# Reading a nanobody interface with a Pseudomonas phage tail chaperone-like protein

The starting design is a 122-residue nanobody that lies across a helical stretch of its target and pairs its third binding loop, CDR3, with a short target strand. The target is a phage tail assembly chaperone-like domain-containing protein from an unclassified Pseudomonas, and the sequence may cover just one domain. All structures and binding effects described here come from computation, and none has been measured.

Target sequence: MPALVDVADQDDERAADEERYWRDTEIESIKWLRERHRDETEQAQKNTLTVDQYKELLAYIQTLRDWPQLEGFPGAEHRPVAPPWIAEHIRSGH

Starting nanobody: QVQLAESGGGLVQAGGSLRLSCAASGRIDSSSPMGWFRQAPGKERDFVAGIVGSGDKTYYADSVKGRFTITRDNYKNTLYLQMDSLKPEDTAVYYCKGIFPDWSSGRAYVVWGQGTLVTVSS

The two are predicted to dock like this:
């Protein structure tokens, strides 16, 4: 396009920036669970997450970090899938 | 839980500027991802700008990059959107979004404000 960028090109660029924002937001929203688990372990307290949940959390965080390099990026329908139990720790404020 | 309230919307001519504010009822900091979204009549709510992480990493939709600037003031618990070089296509209701952990419940909450209308006339 010599003088104009069509709508489809702009939507693709918007999608990538939005997906990076989503990825960073998702990491920030769940990494407190990792920090809580570490604190509980260091203080010899009963962990809120099971060992398996903690492992799943760490793997999910790493997959999120890699999202821009994964197949399907920046298609929102191809986003990394959270472990099902994570939804219990993220709630709408409405 | 934290509540968000937007202000600063209004009617402005193309080429003009507005500054939107989003006041939070509680502490905001690098652990509270925040962003601005907008919804034009008959359209889905679209991403505009976001601010995330301890370094205040910012992201912008391509359509606003270079014209809009997102910032936050953790002392005032307020998120801002400076909008310069406004175009009629920027006309929309603008929404503030944040994610806030509640350590006592062990949960995090996604919170939206009620929105502020921006109208850009040609």
């Amino acid at each position: 396009m010599p003088a104009l960028v069509d709508v489809a090109d702009q939507d693709d660029e918007r999608a990538a920036d939005e997906e990076r924002y989503w990825r960073d937001t998702e990491i920030e929203s769940i990494k407190w669970l990792r920090e809580r688990h570490r604190d509980e372990t260091e203080q010899a307290q009963k962990n809120t997450l099971t060992v398996d949940q903690y492992k799943e959390l760490l793997a999910y965080i790493q997959t999120l970090r890699d999202w821009p390099q994964l197949e399907g990026f920046p298609g929102a329908e191809h986003r990394p899938v959270a472990p099902p139990w994570i939804a219990e720790h993220i709630r709408s404020g409405h | 839980q934290v509540q968000l309230a937007e202000s600063g919307g209004g009617l402005v001519q193309a080429g003009g500027s507005l500054r939107l504010s989003c006041a939070a009822s509680g502490r905001i900091d690098s652990s509270s991802p925040m962003g601005w979204f907008r919804q034009a009549p008959g359209k889905e709510r679209d991403f505009v700008a976001g601010i995330v992480g301890s370094g205040d990493k910012t992201y912008y939709a391509d359509s606003v990059k270079g014209r809009f600037t997102i910032t936050r003031d953790n002392y005032k618990n307020t998120l801002y959107l400076q909008m310069d070089s406004l175009k009629p296509e920027d006309t929309a209701v603008y929404y503030c979004k944040g994610i806030f952990p509640d350590w006592s419940s062990g949960r995090a909450y996604v919170v939206w404000g009620q929105g502020t209308l921006v109208t850009v006339s040609s």

Residues are numbered sequentially along each chain, without an antibody numbering scheme. The nanobody's Pro33, Phe47, Val52, Tyr59 and Ile99 cover the target's helix between Glu18 and Ser29. In CDR3, Pro101 and Trp103 rest on target Trp32, while Ala108 and Val110 make backbone hydrogen bonds along target His89 to Gly93.

Every swap is in the nanobody. Each design is built on and compared with the template, the best design so far, which at first is the starting sequence.

## The target's helical face and the loops around it

What happens when CDR2's tyrosine 59 is changed to glutamate?

Prediction: The modelled interaction gets weaker. Tyr59 packs on target Arg20, Tyr21 and Asp24 and hydrogen-bonds to Asp24, whereas the variant has no reliable placement. Glutamate probably gives up the ring's broad surface while bringing negative charge near the aspartate.

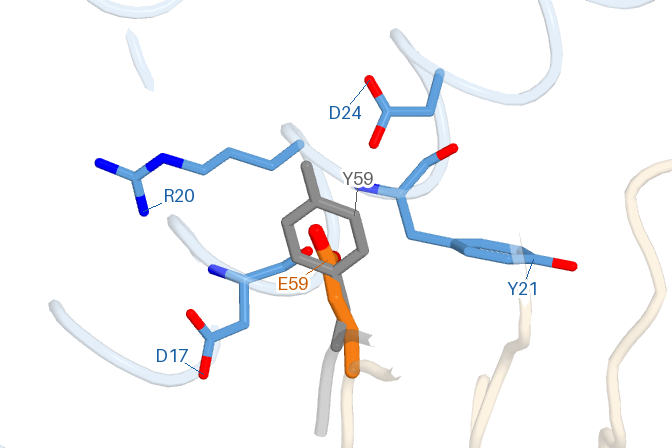
Tyrosine 59 to glutamate near target Arg20, Tyr21 and Asp24, with the old side chain gray, the new one orange and target residues blue. The close-ups each come from a single predicted structure, whose polar contacts are dashed; some don't hold up in repeat predictions, and the text doesn't count them.

How does glycine 35 to asparagine, in CDR1, fare?

Prediction: This design is less likely to bind, by the model. Gly35 only grazes target Tyr21, and with asparagine the docking becomes uncertain. There may be little room for a side chain beside that ring.

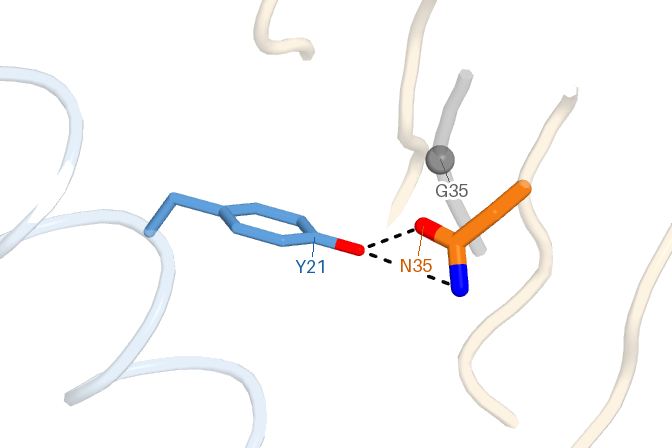
Glycine 35 to asparagine beside target Tyr21.

What about proline 33 to leucine, glycine 106 to glutamine and valine 111 to glutamate together?

Prediction: The trio is predicted to destabilize the complex. In the template, Pro33 rests on target Thr25 and Glu28, Gly106's backbone bonds to His89, and Val111 skims Gly93. No trustworthy arrangement emerges to show which swap is responsible.

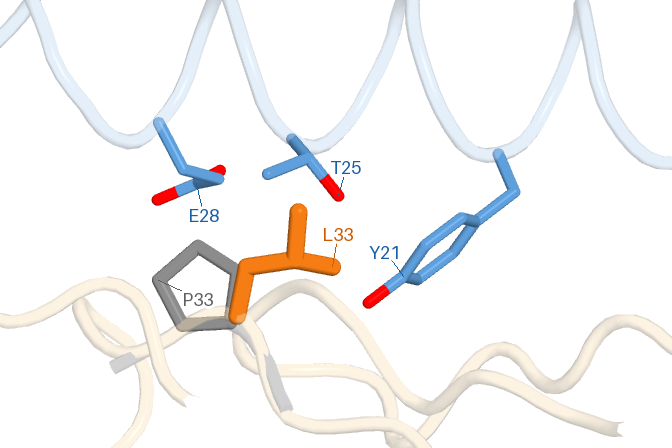
Proline 33 to leucine, laid onto the earlier design's pose, near target Tyr21, Thr25 and Glu28.

What follows from pairing glycine 53 to serine with tryptophan 103 to tyrosine?

Prediction: Binding becomes less likely in the model. Gly53 lightly touches target Glu28, and Trp103 packs on Trp32. The new complex is poorly defined, so the cost could lie with either the added side chain or the smaller ring.

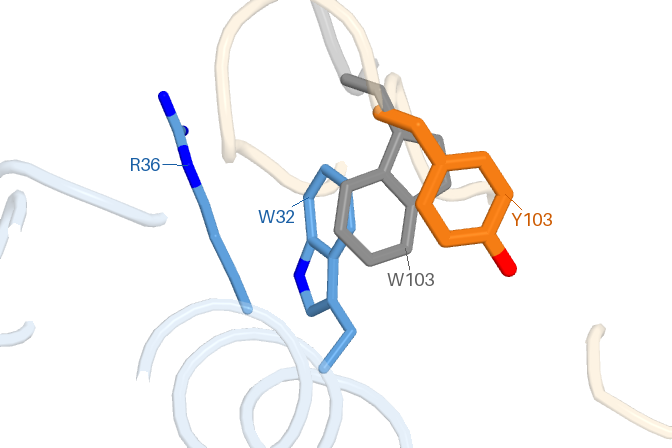
Tryptophan 103 to tyrosine near target Trp32 and Arg36.

How does a design with serine 30 to glycine, glycine 50 to lysine and lysine 57 to phenylalanine compare?

Prediction: Its modelled interaction is weaker. Ser30 has no consistent target contact, while Gly50 and Lys57 just brush target Tyr21 and Asp24, respectively. A long lysine could crowd Tyr21, but without a dependable structure that remains a guess.

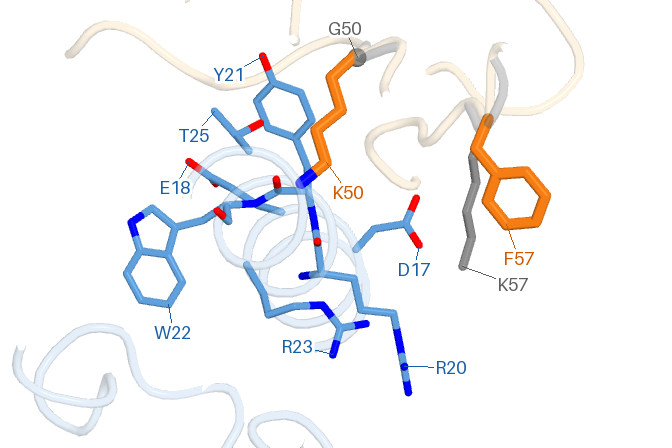
Glycine 50 to lysine and lysine 57 to phenylalanine, laid onto the earlier design's pose, near target Glu18, Arg20 and Tyr21.

What if CDR2 takes isoleucine 51 to leucine, glycine 53 to lysine and tyrosine 59 to threonine?

Prediction: These swaps are predicted to destabilize the complex. The model cannot place this design with confidence. Ile51 and Gly53 have only glancing contact with the target, so losing Tyr59's reach across the helix is a plausible cause.

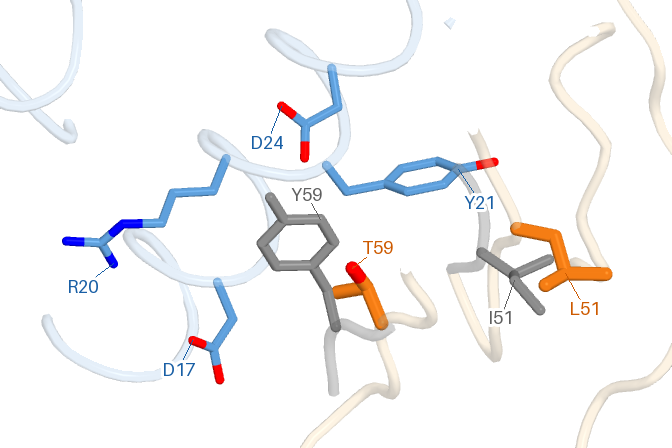
Tyrosine 59 to threonine and isoleucine 51 to leucine near target Arg20, Tyr21 and Asp24.

Where do glycine 53 to aspartate and tyrosine 59 to lysine lead?

Prediction: The computed interaction weakens. Lysine could in principle pair with target Asp24, but it lacks tyrosine's flat packing surface, and Asp53 may repel target Glu28. The docking is too uncertain to test either idea.

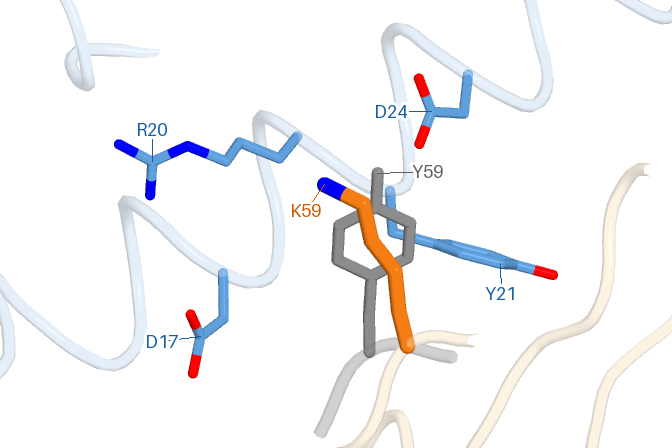
Tyrosine 59 to lysine near target Asp17, Arg20, Tyr21 and Asp24.

What comes of tyrosine 59 to asparagine, glycine 106 to leucine and valine 110 to isoleucine?

Prediction: The design is less likely to bind, by the model. The swaps reach both the helix contact at Tyr59 and the backbone bonds from Gly106 and Val110, and no settled pose results. Asparagine can hydrogen-bond but probably cannot replace the ring's packing.

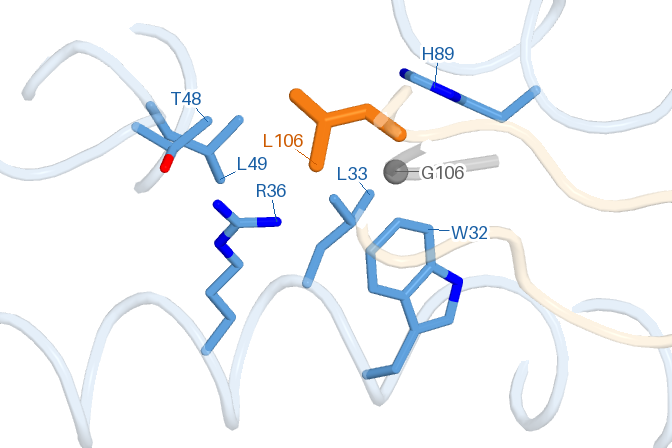
Glycine 106 to leucine near target Trp32, Arg36 and His89.

What does proline 33 to lysine do on its own?

Prediction: It is predicted to destabilize the complex. Pro33's fit against target Thr25 and Glu28 gives way to an uncertain placement, despite the chance of a salt bridge to Glu28. Since the leucine design also loses ground, proline's compact, rigid shape may matter here.

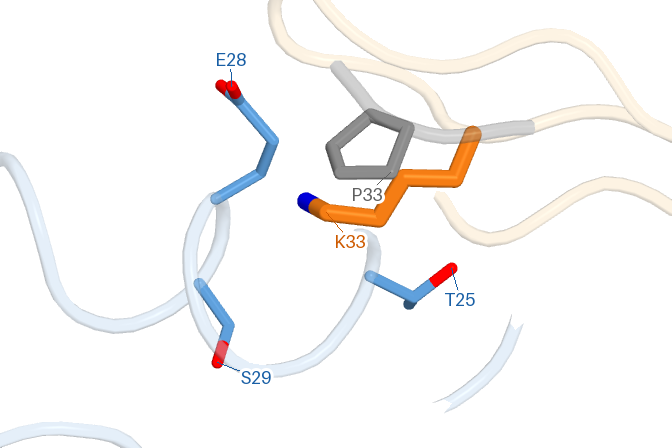
Proline 33 to lysine beside target Thr25, Glu28 and Ser29.

## CDR3 at Trp32 and CDR2 along the helix

How does proline 101 to isoleucine, in CDR3, fare?

Prediction: The modelled interaction gets stronger, and this design becomes the template. Like proline, Ile101 packs on target Trp32, and its branched hydrophobic side chain may fit the indole ring better. Elsewhere, Tyr59 gains contact with target Asp17, while Gly106 loses its backbone bond to His89.

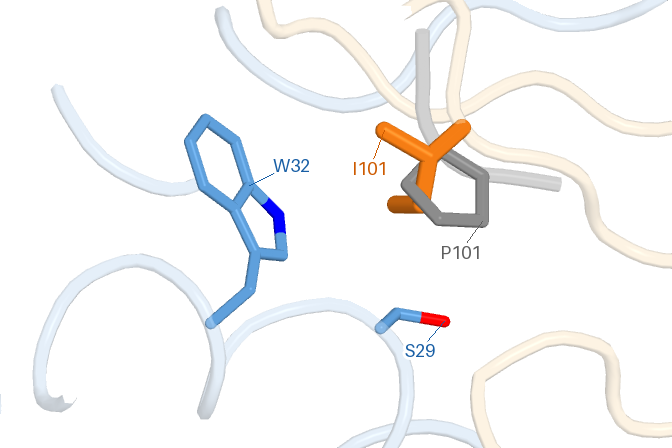
Proline 101 to isoleucine beside target Ser29 and Trp32.

What happens with tyrosine 59 to arginine and arginine 107 to glycine?

Prediction: This design is far less likely to bind, by the model, and the template stays. The swaps remove both the ring lying on the helix and the side chain packed on target His89, leaving no credible pose. Any relief of repulsion between Arg107 and target Arg91 seems outweighed.

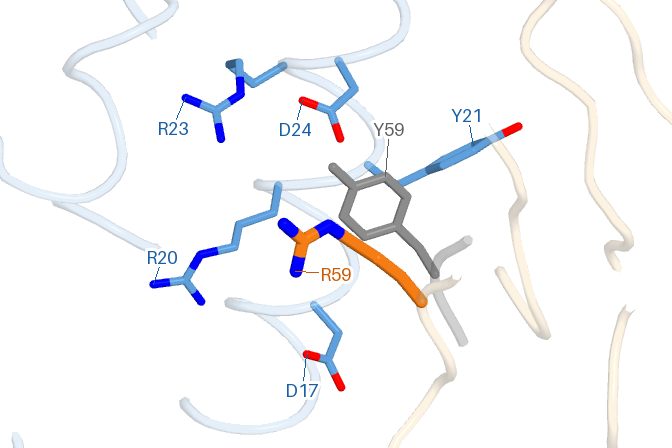
Tyrosine 59 to arginine near target Arg20, Tyr21, Arg23 and Asp24.

What about tryptophan 103 to tyrosine, arginine 107 to valine and valine 110 to isoleucine?

Prediction: The set is predicted to stabilize the complex, and all three swaps enter the template. Tyr103 keeps the contact with target Trp32 and adds a backbone bond to Arg36. Val107 packs on target His89, Ile90 and Arg91 without arginine's like charge. Ile110 keeps the strand pairing and reaches target Ile90, and Gly106 regains its bond to His89.

Branched hydrophobic residues generally suit strands, although no single swap can take the credit. Tyr103 and Ile110 each appear earlier in losing combinations, which shows how a group can obscure its members' effects.

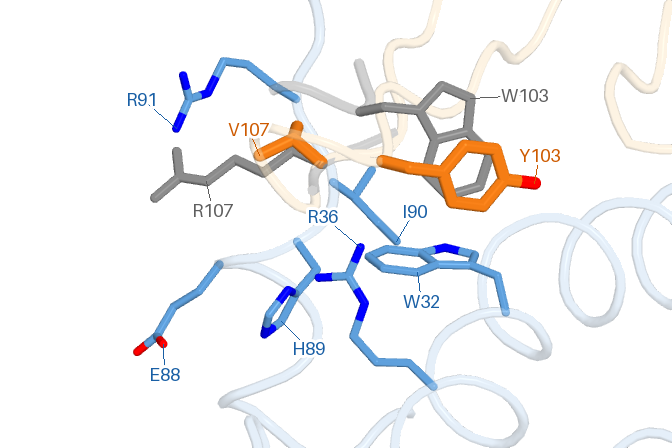
Arginine 107 to valine and tryptophan 103 to tyrosine near target Trp32, Arg36, His89, Ile90 and Arg91.

How do valine 52 to leucine, tyrosine 59 to leucine and glycine 106 to asparagine work together?

Prediction: The modelled interaction gets much weaker, so none is kept. Leu52 loses target Tyr21 but holds Asp24. Leu59 touches only Tyr21, giving up Arg20 and the bond to Asp24, and Met34's backbone bond to Tyr21 disappears.

Asn106 gains contacts with target Trp32 and Arg36, and framework Asp46 forms a salt bridge with target Arg14. These additions apparently cannot repay the disruption along the helix.

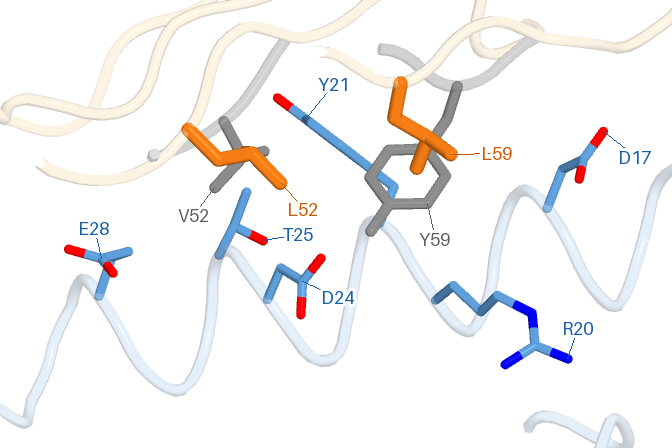
Tyrosine 59 to leucine and valine 52 to leucine near target Arg20, Tyr21 and Asp24.

## The target's strand and the neighbouring helical contacts

What is the effect of serine 105 to alanine with tyrosine 109 to leucine, both in CDR3?

Prediction: The design is more likely to bind, by the model, and becomes the template. Ala105 grazes target Arg91, where serine has no steady contact, and Leu109 packs on Arg91 as tyrosine does. Ala108 gains target Ser29 while Val107 loses Ile90. These small shifts do not clearly explain the gain.

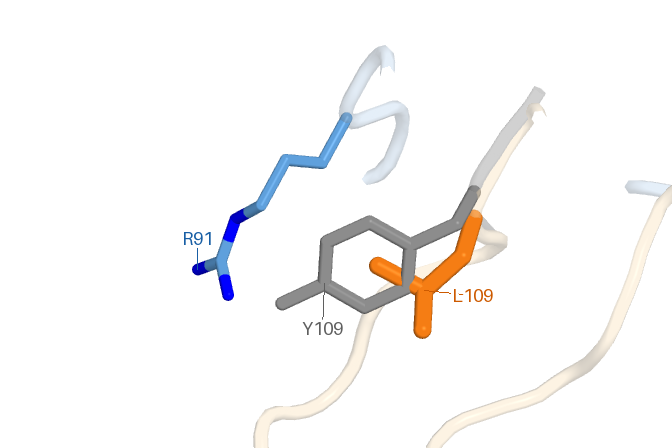
Tyrosine 109 to leucine beside target Arg91.

What if tyrosine 59 to leucine is combined with alanine 108 to leucine?

Prediction: The pair is predicted to destabilize the complex severely and is dropped. Ala108 sits against target Ser29 while its backbone pairs with His89 and Arg91, so leucine may be too bulky there. With Tyr59 also gone and the docking unresolved, the loss cannot be divided between them.

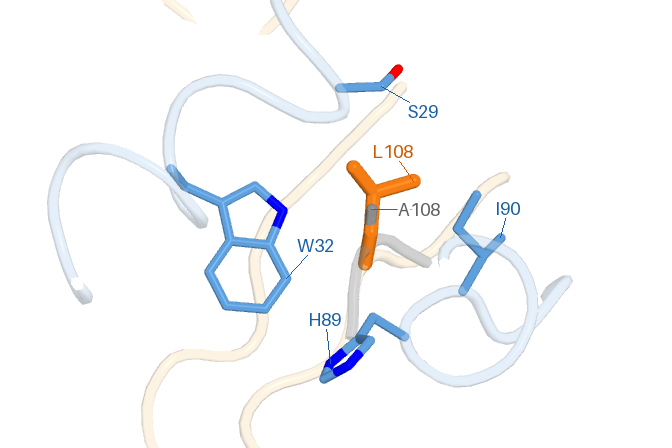
Alanine 108 to leucine near target Ser29, Trp32, His89 and Ile90.

How does tyrosine 59 to arginine fare alongside isoleucine 101 to lysine?

Prediction: The computed interaction is much weaker, leaving the template unchanged. Arg59 packs on target Arg20 and Tyr21 and forms a salt bridge with Asp24, but it also brings positive charge close to Arg20 and Arg23. Lys101 still lies on target Trp32, perhaps less comfortably than isoleucine. A new salt bridge need not pay off amid mixed charges.

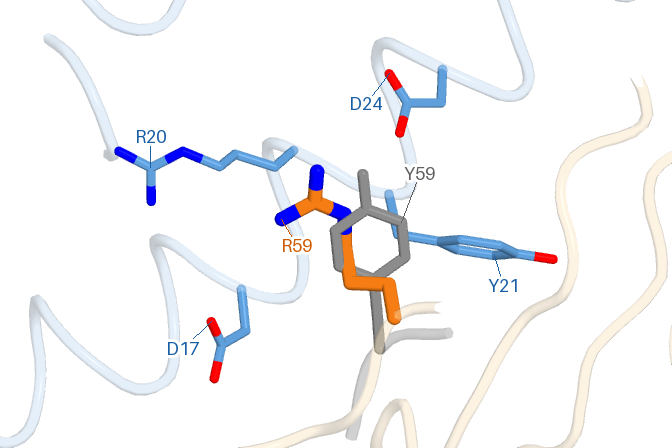
Tyrosine 59 to arginine among target Asp17, Arg20, Tyr21 and Asp24.

What follows from tyrosine 103 to tryptophan, glycine 106 to lysine and valine 107 to leucine?

Prediction: The modelled interaction is about the same, and the template stays. Trp103 keeps target Trp32 and adds packing and a backbone bond with Arg36. Lys106 retains the bond to His89 and packs on Arg36, although their charges are alike. Leu107 makes the same contacts as valine. Gains and costs may cancel, or these positions may simply be tolerant.

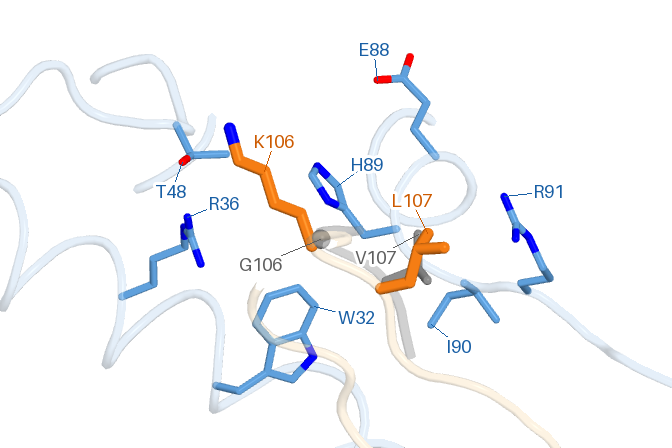
Valine 107 to leucine and glycine 106 to lysine near target Trp32, Arg36, His89 and Arg91.

What do valine 107 to arginine and isoleucine 110 to valine do?

Prediction: Binding is less likely, by the model, so neither is kept. Arg107 holds target His89 but loses the packing on Arg91. Val110 preserves the backbone bonds yet no longer reaches target Ile90. This joint return to the starting residues suggests that side-chain packing adds to what strand pairing provides.

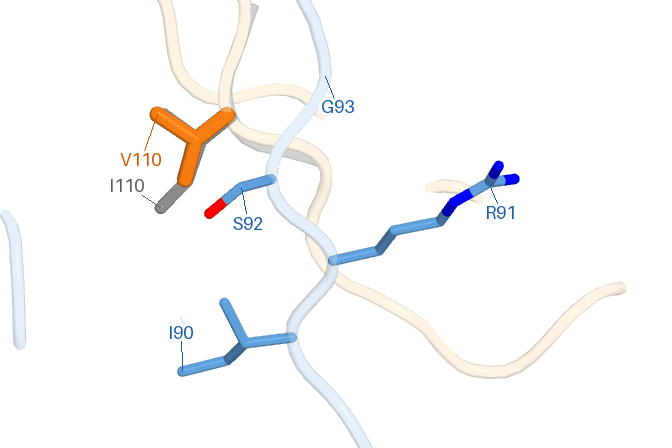
Isoleucine 110 to valine along target Ile90, Arg91, Ser92 and Gly93.

## The whole interface

The best design carries Ile101, Tyr103, Ala105, Val107, Leu109 and Ile110, all in CDR3. It is far more likely to bind than the starting design, by the model, and its interface is predicted with confidence.

Best design: QVQLAESGGGLVQAGGSLRLSCAASGRIDSSSPMGWFRQAPGKERDFVAGIVGSGDKTYYADSVKGRFTITRDNYKNTLYLQMDSLKPEDTAVYYCKGIFIDYSAGVALIVWGQGTLVTVSS

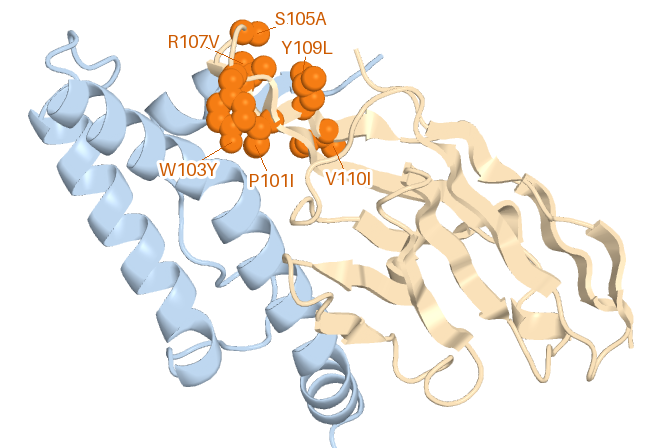
The whole final complex, with the target pale blue, the nanobody pale orange and side chains that differ from the start as orange spheres.

Along the target's helix, the predictions favor keeping the nanobody's Tyr59, whose ring spans Arg20, Tyr21 and Asp24 and whose hydroxyl can bond to the aspartate. Every design that replaces it loses ground, though only glutamate is tested alone. They also favor Pro33 against target Thr25 and Glu28, and Gly35 beside Tyr21.

At target Trp32, the predictions favor hydrophobic isoleucine at nanobody position 101, with either tyrosine or tryptophan at 103. Along the target's strand, they favor intact backbone pairing through Ala108 and Ile110, valine or leucine at 107, and Ile110's reach to target Ile90. Ala105 and Leu109 are supported as a pair.

The swaps to avoid, on these predictions, are those that trade Tyr59 or Pro33 for a hoped-for salt bridge. Arginine at 107 and added bulk at 50, 53 or 108 also look unpromising, although that evidence comes only from combined swaps.